Target, the protein annotated KWG Leptospira from Moraxella (possibly one domain of it): MAGVKQNGKWGFIEKTGKVAISFQYDYAERFSDGLAGVEQNDKNGFVDKTGKVIIPIQYDYAEKFLDGLAKVKQNGKYGFVDKAGKAVIPIQYNHVWDFVMDKAIVELNGEIFYIDKTGKRID

Starting design, a 66-residue minibinder: DDLMERTFKMLEKGEGSESLKKLFLFQLFPTIGEDPSEEEIDEMADNPDAVREVYERYRKEIERRN

The predicted pose of the binder on its target:
């Protein structure tokens, strides 16, 4: 399944050329972990391969899924959602770094520390 | 400034825990393309010049990729 742009809008086509997800988004990313990031009116969300919106198109910023989590930003704050759209790591951090070895550097109210993938502070 | 640079500046001032410094170093090496041992990270963490050198190598690699 491939992302394709037509008349200024993105959709997805199957290898046969059949339109799987209609041309409707301002931007669309490739599928990763069964979900594709989509953008509409400067908001970001995720759809599945059937075109169902699994994660509402409401975030100011979203990165692709990696190991079941996707970084999102809302109202100037960062967090991570799972593939069901649950904010496993609450959207509360001023800044977050990517997870490396299941840990991420975050900043909350001027304090810089580590969290694990469950959002628990380490150290 | 980004979080990576702010973290480096904090560590350069001698702030932050030893755990934060070691984990900071661990997060730089995937981009650099090296895989140092925990013992090697422990030694680097005790040497501010080593921490700065690793950070600068990371920054150079990020710039090269862009």
């Amino acid at each position: 399944m491939a992302g394709v742009k037509q008349n200024g809008k993105w959709g997805f086509i199957e290898k046969t050329g059949k339109v799987a997800i209609s041309f409707q988004y301002d931007y669309a990313e490739r599928f990763s972990d069964g979900l594709a990031g989509v953008e509409q009116n400067d908001k970001n969300g995720f759809v599945d391969k059937t075109g169902k919106v699994i994660i509402p198109i409401q975030y100011d910023y979203a990165e692709k899924f990696l190991d079941g989590l996707a970084k999102v930003k809302q109202n100037g704050k960062y967090g991570f959602v799972d593939k069901a759209g649950k904010a496993v790591i609450p959207i509360q951090y001023n800044h977050v770094w990517d997870f490396v070895m299941d840990k991420a550097i975050v900043e909350l109210n001027g304090e810089i520390f580590y969290i694990d993938k469950t959002g628990k502070r380490i150290d | 400034d980004d979080l990576m640079e702010r973290t480096f500046k904090m560590l350069e001032k001698g702030e932050g825990s030893e755990s934060l410094k070691k984990l900071f170093l661990f997060q730089l090496f995937p981009t650099i393309g090296e895989d140092p041992s925990e013992e090697e990270i422990d030694e680097m963490a005790d040497n501010p010049d080593a921490v700065r050198e690793v950070y600068e190598r990371y920054r150079k690699e990020i710039e090269r990729r862009n």

The site includes the target's strand residues H95, V96, I105, V106, E107, I112, F113 and Y114, and its loop residues W97, F99, V100, M101, K103 and D123. Every structure here is computed, and every outcome is inferred from those structures rather than measured. Each candidate changes binder residues in the current lead and is compared with it. The starting design is the first lead, and the model cannot place it confidently on the target.

Q: L3N/L20Y/L23V replaces one leucine in helix 1 and two in helix 2, none with a known contact. How does it compare?

A: It ranks lower. Its placement is also uncertain, so contacts cannot explain the drop.

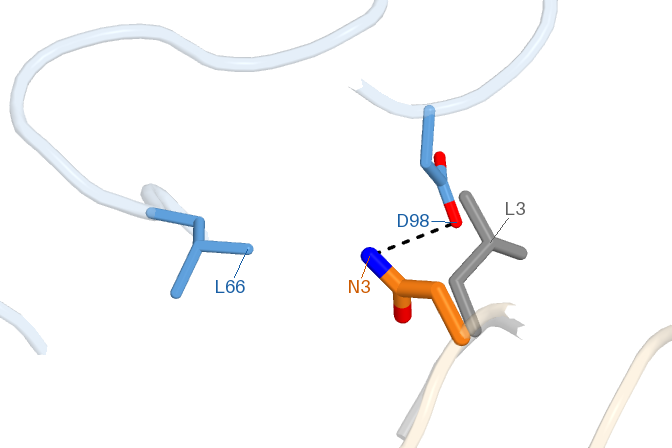
L3N near target L66 and D98, with the old binder laid onto the new pose; the old side chain is gray, the new one orange and the target's residues blue. These views use one predicted model apiece and draw its polar contacts as dashes; a bond that most other predictions lack is treated as absent in the text.

Q: F24N swaps an aromatic ring in helix 2, its partners still unknown, for a small polar amide. What happens?

A: The candidate scores below the starting design, again without a reliable pose. Losing hydrophobic surface may matter, but no contact confirms this.

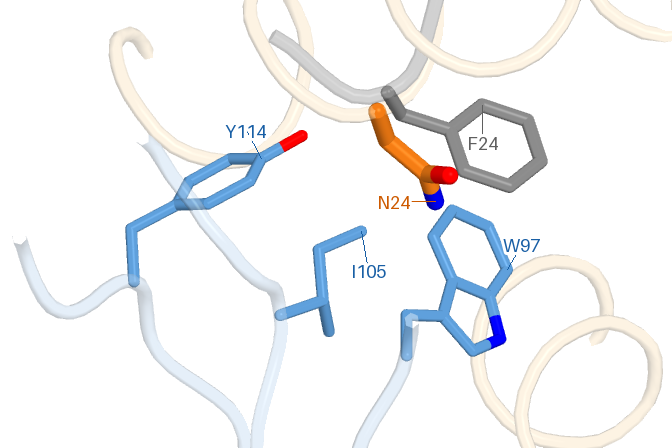
F24N with target W97, I105 and Y114.

Q: Q27A trims a helix 2 glutamine, also without known partners, to a methyl group. What is the effect?

A: It ranks far higher and becomes the current lead. A defined pose appears, with helices 1 and 2 against the target and A27 just grazing target W97 and V100. Alanine contributes little contact itself, so it probably helps by letting its neighbors settle onto the surface. It also favors a helix.

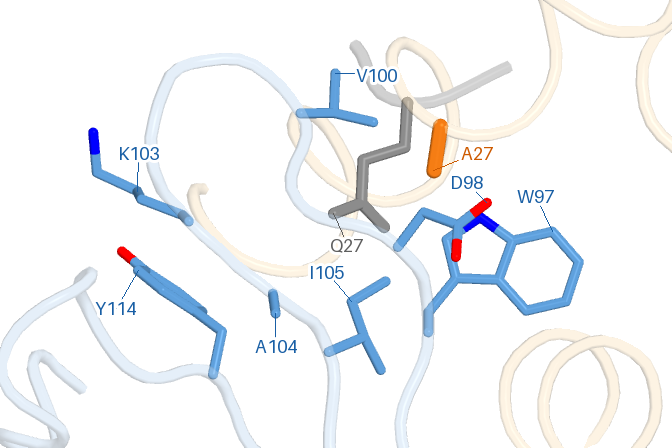
Q27A with target W97, V100, Y114 and nearby residues.

Q: M4K puts a charge in helix 1, where methionine rests against target W97. How does it fare?

A: The modelled interaction gets much weaker, and the pose becomes uncertain. Lysine is similarly long and flexible, but its charged tip is probably costly to shield from water beside the tryptophan.

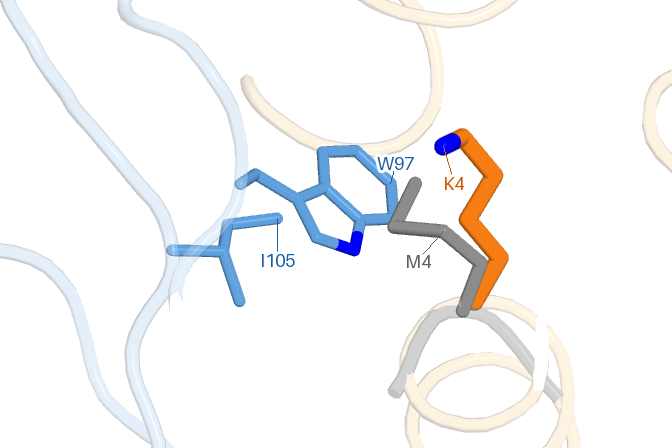
M4K with target W97 and I105.

Q: Consider M4F/S19L/F24I. M4 contacts target W97; in helix 2, S19 lies against target Y114 and hydrogen-bonds to it, while F24 meets target I105. What follows?

A: This candidate scores far below the lead and has no dependable placement. Leucine cannot make serine's side-chain hydrogen bond, and the other changes reshape hydrophobic contacts. Any of them could be responsible.

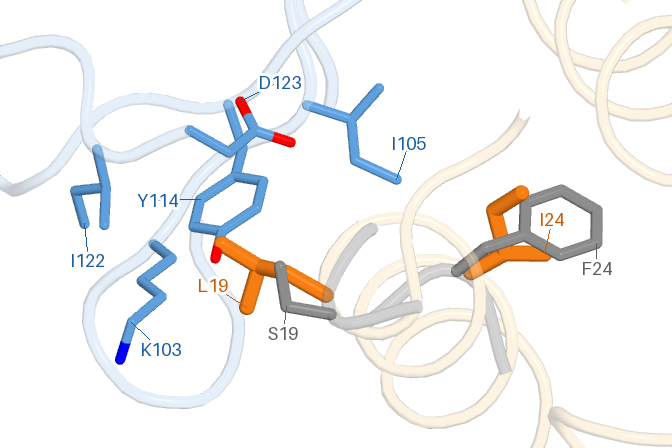
S19L and F24I, laid onto the earlier design's pose, with target K103, I105, Y114, I122 and D123.

Q: In F26Y/A27Q/M44I, helix 2's F26 leans on target M101, A27 brushes target W97 and V100, and helix 3's M44 has no regular target partner. Where does it rank?

A: Far lower. Q27 packs against target W97, V100 and Y114 and hydrogen-bonds to Y114, but Y26 only skims target M101, and I44 stays off the target. Binder S19 loses its contacts with target Y114, and binder S17 its hydrogen bond to target D123. Glutamine may gain its contacts by displacing the helix, which would fit the Q27A result, though it is not isolated here.

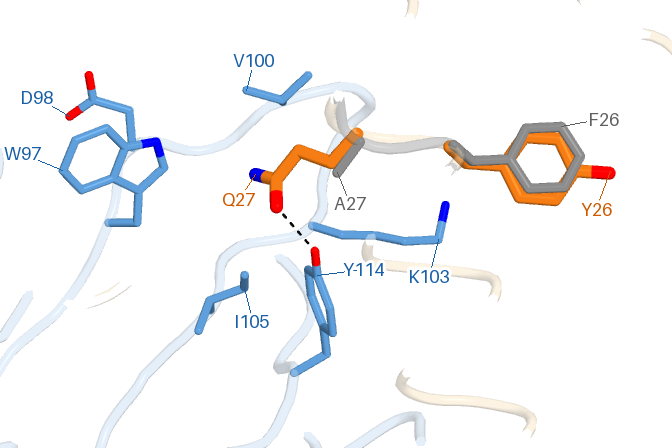
A27Q and F26Y, with the old binder laid onto the new pose, near target W97, V100, K103 and Y114.

Q: Take L3Q/L23M/A27Y. L3 nestles among target H95, V96, W97, I105 and I112; L23 covers target V100, K103, I105 and Y114; A27 sits lightly by target W97 and V100. What is predicted?

A: The candidate is predicted to bind much more weakly, and its pose is unresolved. A polar amide in a largely hydrophobic patch and a large ring at position 27 are both plausible causes, and L23M cannot be judged separately.

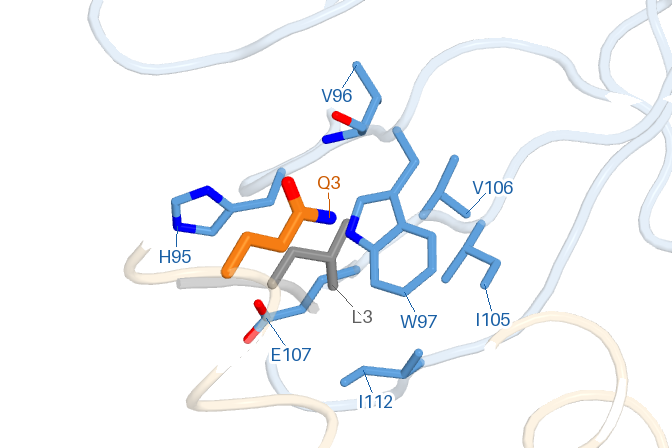
L3Q with target H95, V96, W97, I105, V106, E107 and I112.

Q: E18R/F26R/A27Q/T31S alters helix 2. E18 and T31 have no lasting target contacts, F26 meets target M101, and A27 grazes target W97 and V100. How does it score?

A: It scores far below the lead, and the model no longer settles on a pose. Glutamine at 27 may again obstruct the fit, and arginine at 26 replaces a nonpolar contact with a charge. Their shares are unknown.

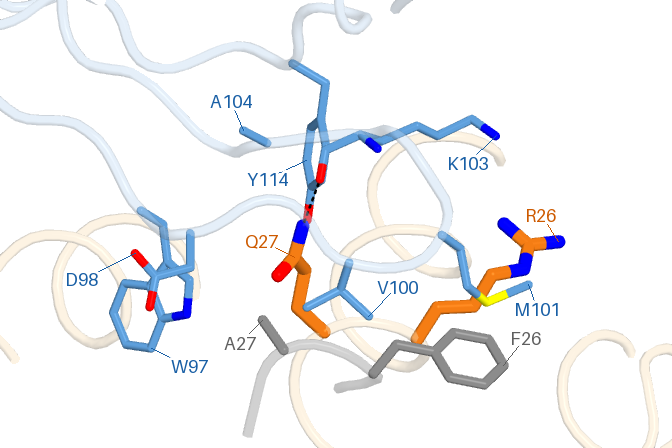
A27Q and F26R with target W97, V100, M101, Y114 and nearby residues.

Q: L3I/M10N/F24M/F26M changes L3, in its patch around target W97 and I105, along with helix 1's M10 on target I112, F24 on target I105 and F26 on target M101. What results?

A: It ranks lower, though it keeps a pose. I3 touches target H95, I105, V106 and E107, giving up V96, W97 and I112. N10 and M24 only brush their old partners, M26 holds target M101, and binder M4 gains target I105. Looser hydrophobic packing overall is a likely reason.

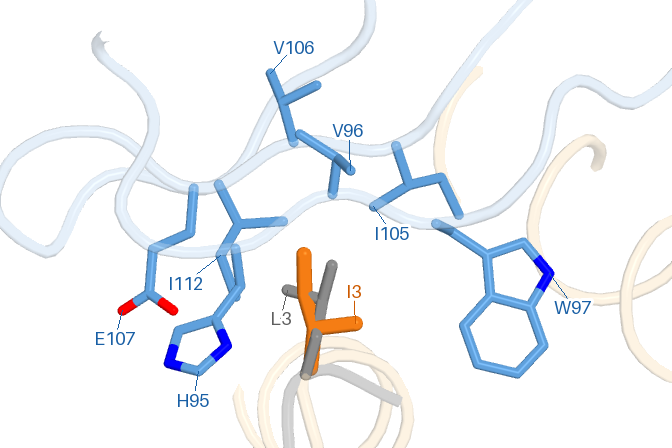
L3I with target H95, V96, W97, I105, V106, E107 and I112.

Q: D35E lengthens an acidic loop residue that has no persistent target contact. What does that do?

A: The candidate ranks about level with the lead, which stays in place. E35 also stays clear of the target, and keeping the same charge away from the interface would be expected to matter little.

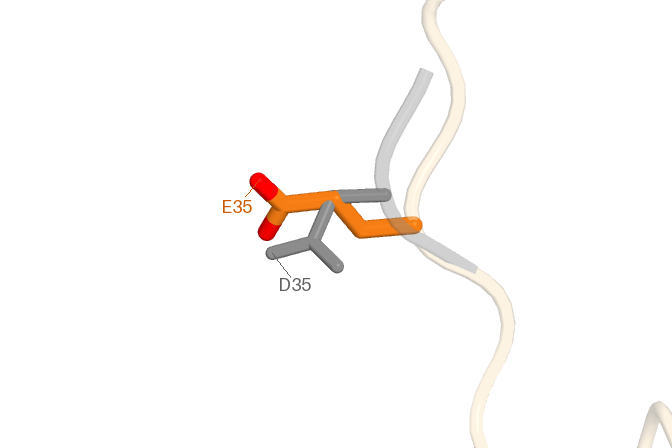
D35E, with no target residue close enough to be drawn.

Q: M44I/Y58F/I62M involves helices 3 and 4. Y58 rests against target W97, while M44 and I62 have no regular target partners. How does it compare?

A: It scores above the current lead and replaces it, carrying all three changes forward. F58 still meets target W97, and I44 and M62 remain off the target. Dropping the hydroxyl may suit this nonpolar contact, or the binder's own helices may pack better. The contacts do not settle it.

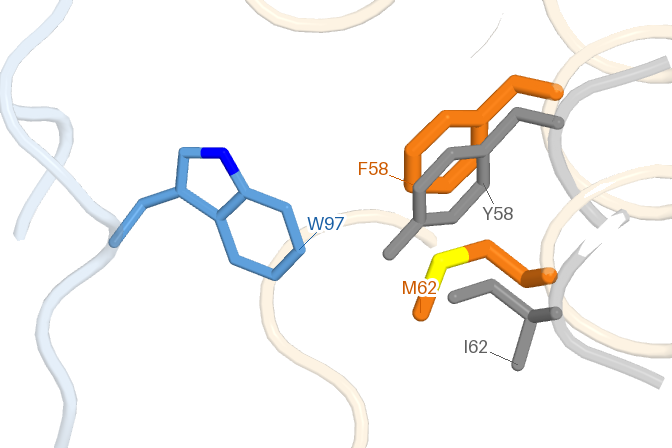
Y58F and I62M with target W97.

Q: In M4R/L20V/L23Y/F24V, M4 touches target W97, L20 target I105 and Y114, L23 target K103, I105 and Y114, and F24 target I105. What happens?

A: The modelled interaction gets far weaker, with no trustworthy pose. Arginine echoes the charge in M4K. The valines shorten two hydrophobic contacts and favor helices less, while tyrosine adds bulk, so several causes are possible.

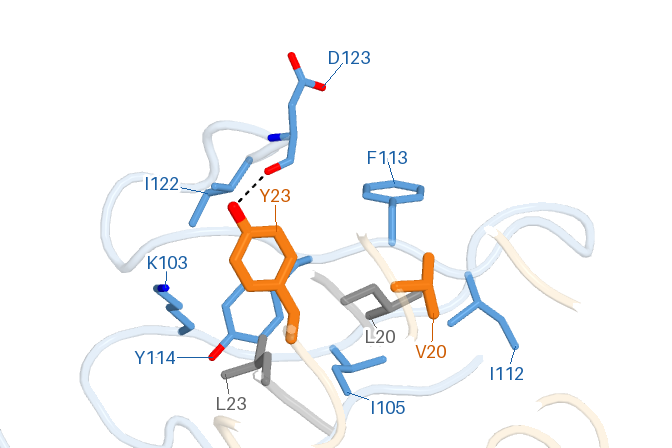
L23Y and L20V with target K103, I105, I112, F113, Y114 and nearby residues.

Q: L23N puts a polar side chain of similar size where leucine lies across target K103, I105 and Y114. What is the outcome?

A: It ranks far lower. N23 hydrogen-bonds to target K103, makes a backbone hydrogen bond to target Y114 and packs against that ring, but loses target I105. Binder L20 shifts from target I105 toward I112 and F113, and binder L3 loses target W97. The new polar bonds apparently cannot make up for leucine's hydrophobic fit.

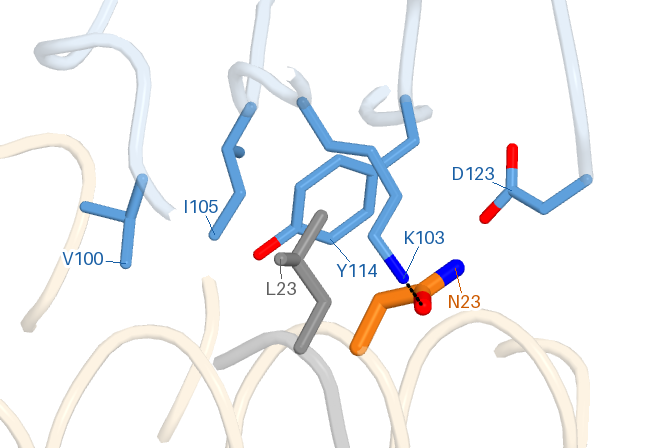
L23N with target V100, K103, I105, Y114 and D123.

Q: Now take D1Y/R6H/S17D/L23T. Terminal D1 skims target H95, helix 1's R6 forms a salt bridge with target E107, loop residue S17 hydrogen-bonds to target D123, and L23 covers target K103, I105 and Y114. How does it fare?

A: It scores far below the lead and cannot be placed with confidence. Histidine is mostly uncharged, aspartate would repel target D123, and threonine is smaller and more polar than leucine. Each could contribute.

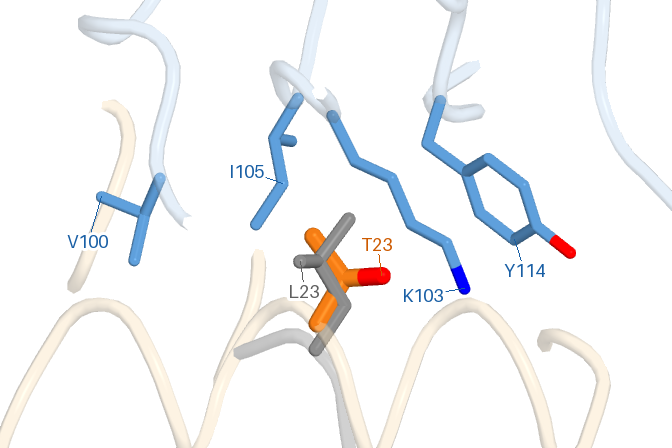
L23T with target V100, K103, I105 and Y114.

Q: F24L exchanges the ring resting on target I105 for a smaller hydrophobic side chain. Where does it rank?

A: Far lower, and the pose becomes uncertain. Leucine may fill this space less well in the current lead, but there are no dependable contacts to check that against.

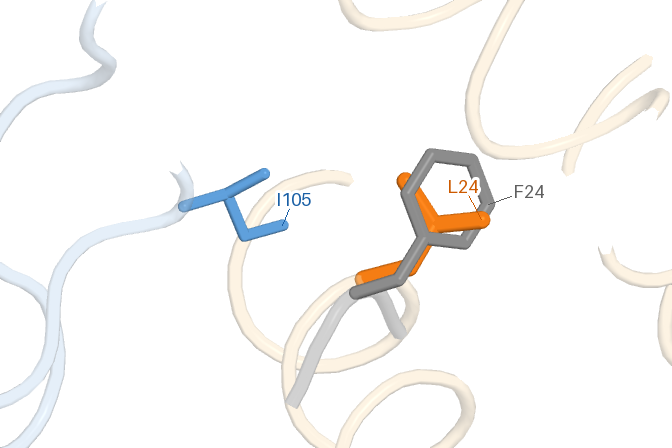
F24L with target I105.

Q: In D1Q/F24L/P30E/D35E, D1 grazes target H95 and F24 meets target I105. Helix 2's P30 and the loop's D35 have no lasting target contact. What is predicted?

A: It is predicted to bind more tightly and becomes the current lead with all four changes. L24 packs against target I105, E30 brushes target F99 and V100, and binder T7 gains target I105. Q1 and E35 have no regular partners.

F24L alone ranks far lower, so its effect evidently depends on the accompanying changes. D35E alone is neutral in an earlier lead. Removing proline may steady helix 2, but neither P30E nor D1Q is tested separately.

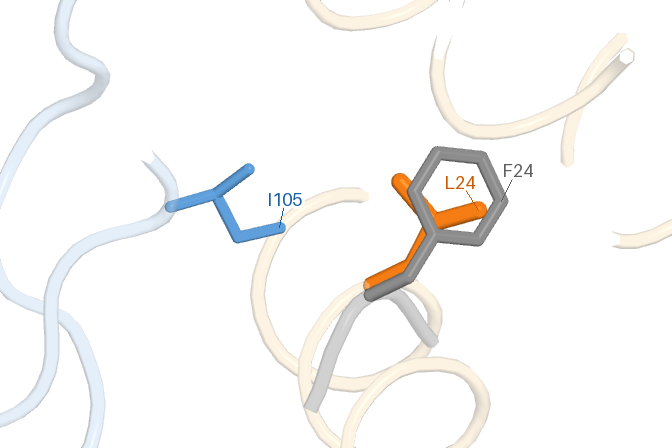
F24L with target I105.

Q: L23Q/L24W/A27G alters helix 2, where L23 covers target V100, K103, I105 and Y114, L24 meets target I105, and A27 grazes target W97 and V100. How does it score?

A: Far below the lead. Q23 hydrogen-bonds to the backbone of target V100 and K103 and still packs against K103 and I105, but loses Y114. W24 and G27 keep the old partners. Binder R6 gains a hydrogen bond to target H95 and binder L20 reaches target I112 and F113, while binder T7 loses target I105 and I112. As with L23N, polar bonds seem a poor trade for leucine, though tryptophan's bulk and glycine's flexibility may also cost.

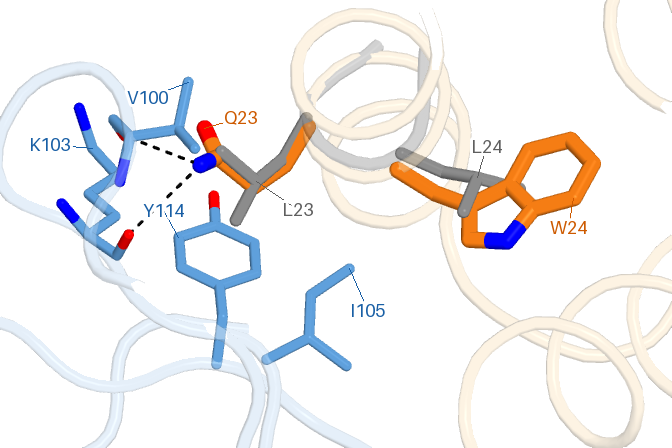
L23Q and L24W with target V100, K103, I105 and Y114.

Q: R6F/M10E/E30D changes R6, which pairs with target E107, M10, which lies on target I112, and E30, which skims target F99 and V100. What follows?

A: The modelled interaction gets much weaker, and no clear pose remains. The salt bridge cannot form, a charge replaces a hydrophobic contact, and aspartate suits a helix less than glutamate. These effects cannot be separated.

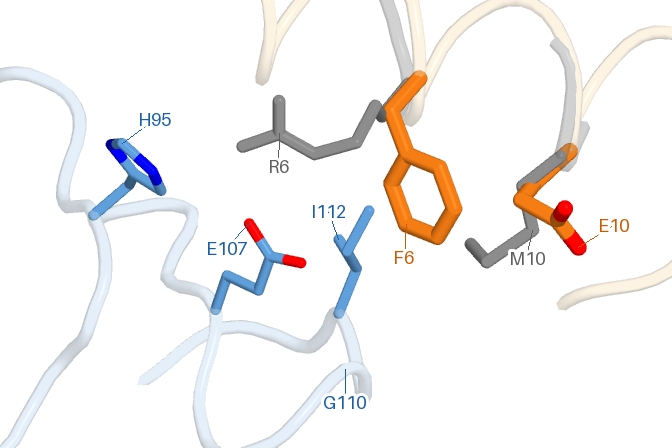
R6F and M10E, laid onto the earlier design's pose, with target H95, E107, G110 and I112.

The best design overall carries D1Q/F24L/Q27A/P30E/D35E/M44I/Y58F/I62M. It ranks far higher than the start and has a confident predicted interface.

Final design: QDLMERTFKMLEKGEGSESLKKLLLFALFETIGEEPSEEEIDEIADNPDAVREVYERFRKEMERRN

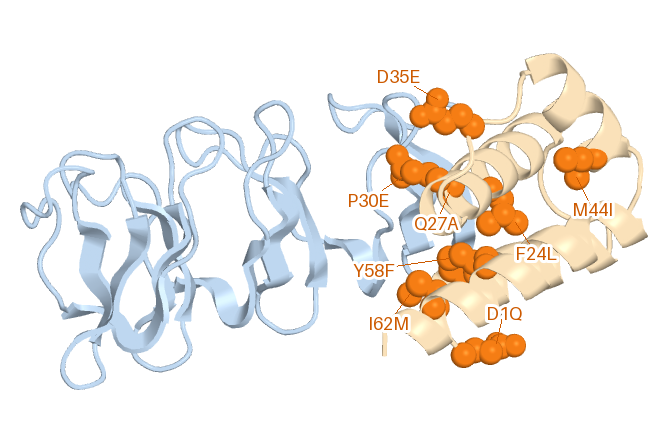
The whole final complex, with the target pale blue, the binder pale orange and the side chains that differ from the start as orange spheres.

For this target, the predictions favor hydrophobic packing across its W97, V100, I105, I112 and Y114. Binder L3, T7 and M10 in helix 1, and L20, L23 and L24 in helix 2, supply much of it. Binder M4 and F58 rest against target W97, and binder F26 against target M101. Around this patch, the favored designs keep a positive R6 for target E107, and small hydroxyl side chains at S17 and S19 for target D123 and Y114, although none of these three is tested alone.

Single changes give the clearest guidance: alanine rather than glutamine at binder position 27, methionine rather than lysine at 4, and leucine rather than asparagine at 23. Position 24 favors a hydrophobic side chain, with the choice of phenylalanine or leucine depending on the rest of the binder. The predictions argue against bulk at 27, charges in the hydrophobic patch, and trading snug nonpolar packing for extra hydrogen bonds.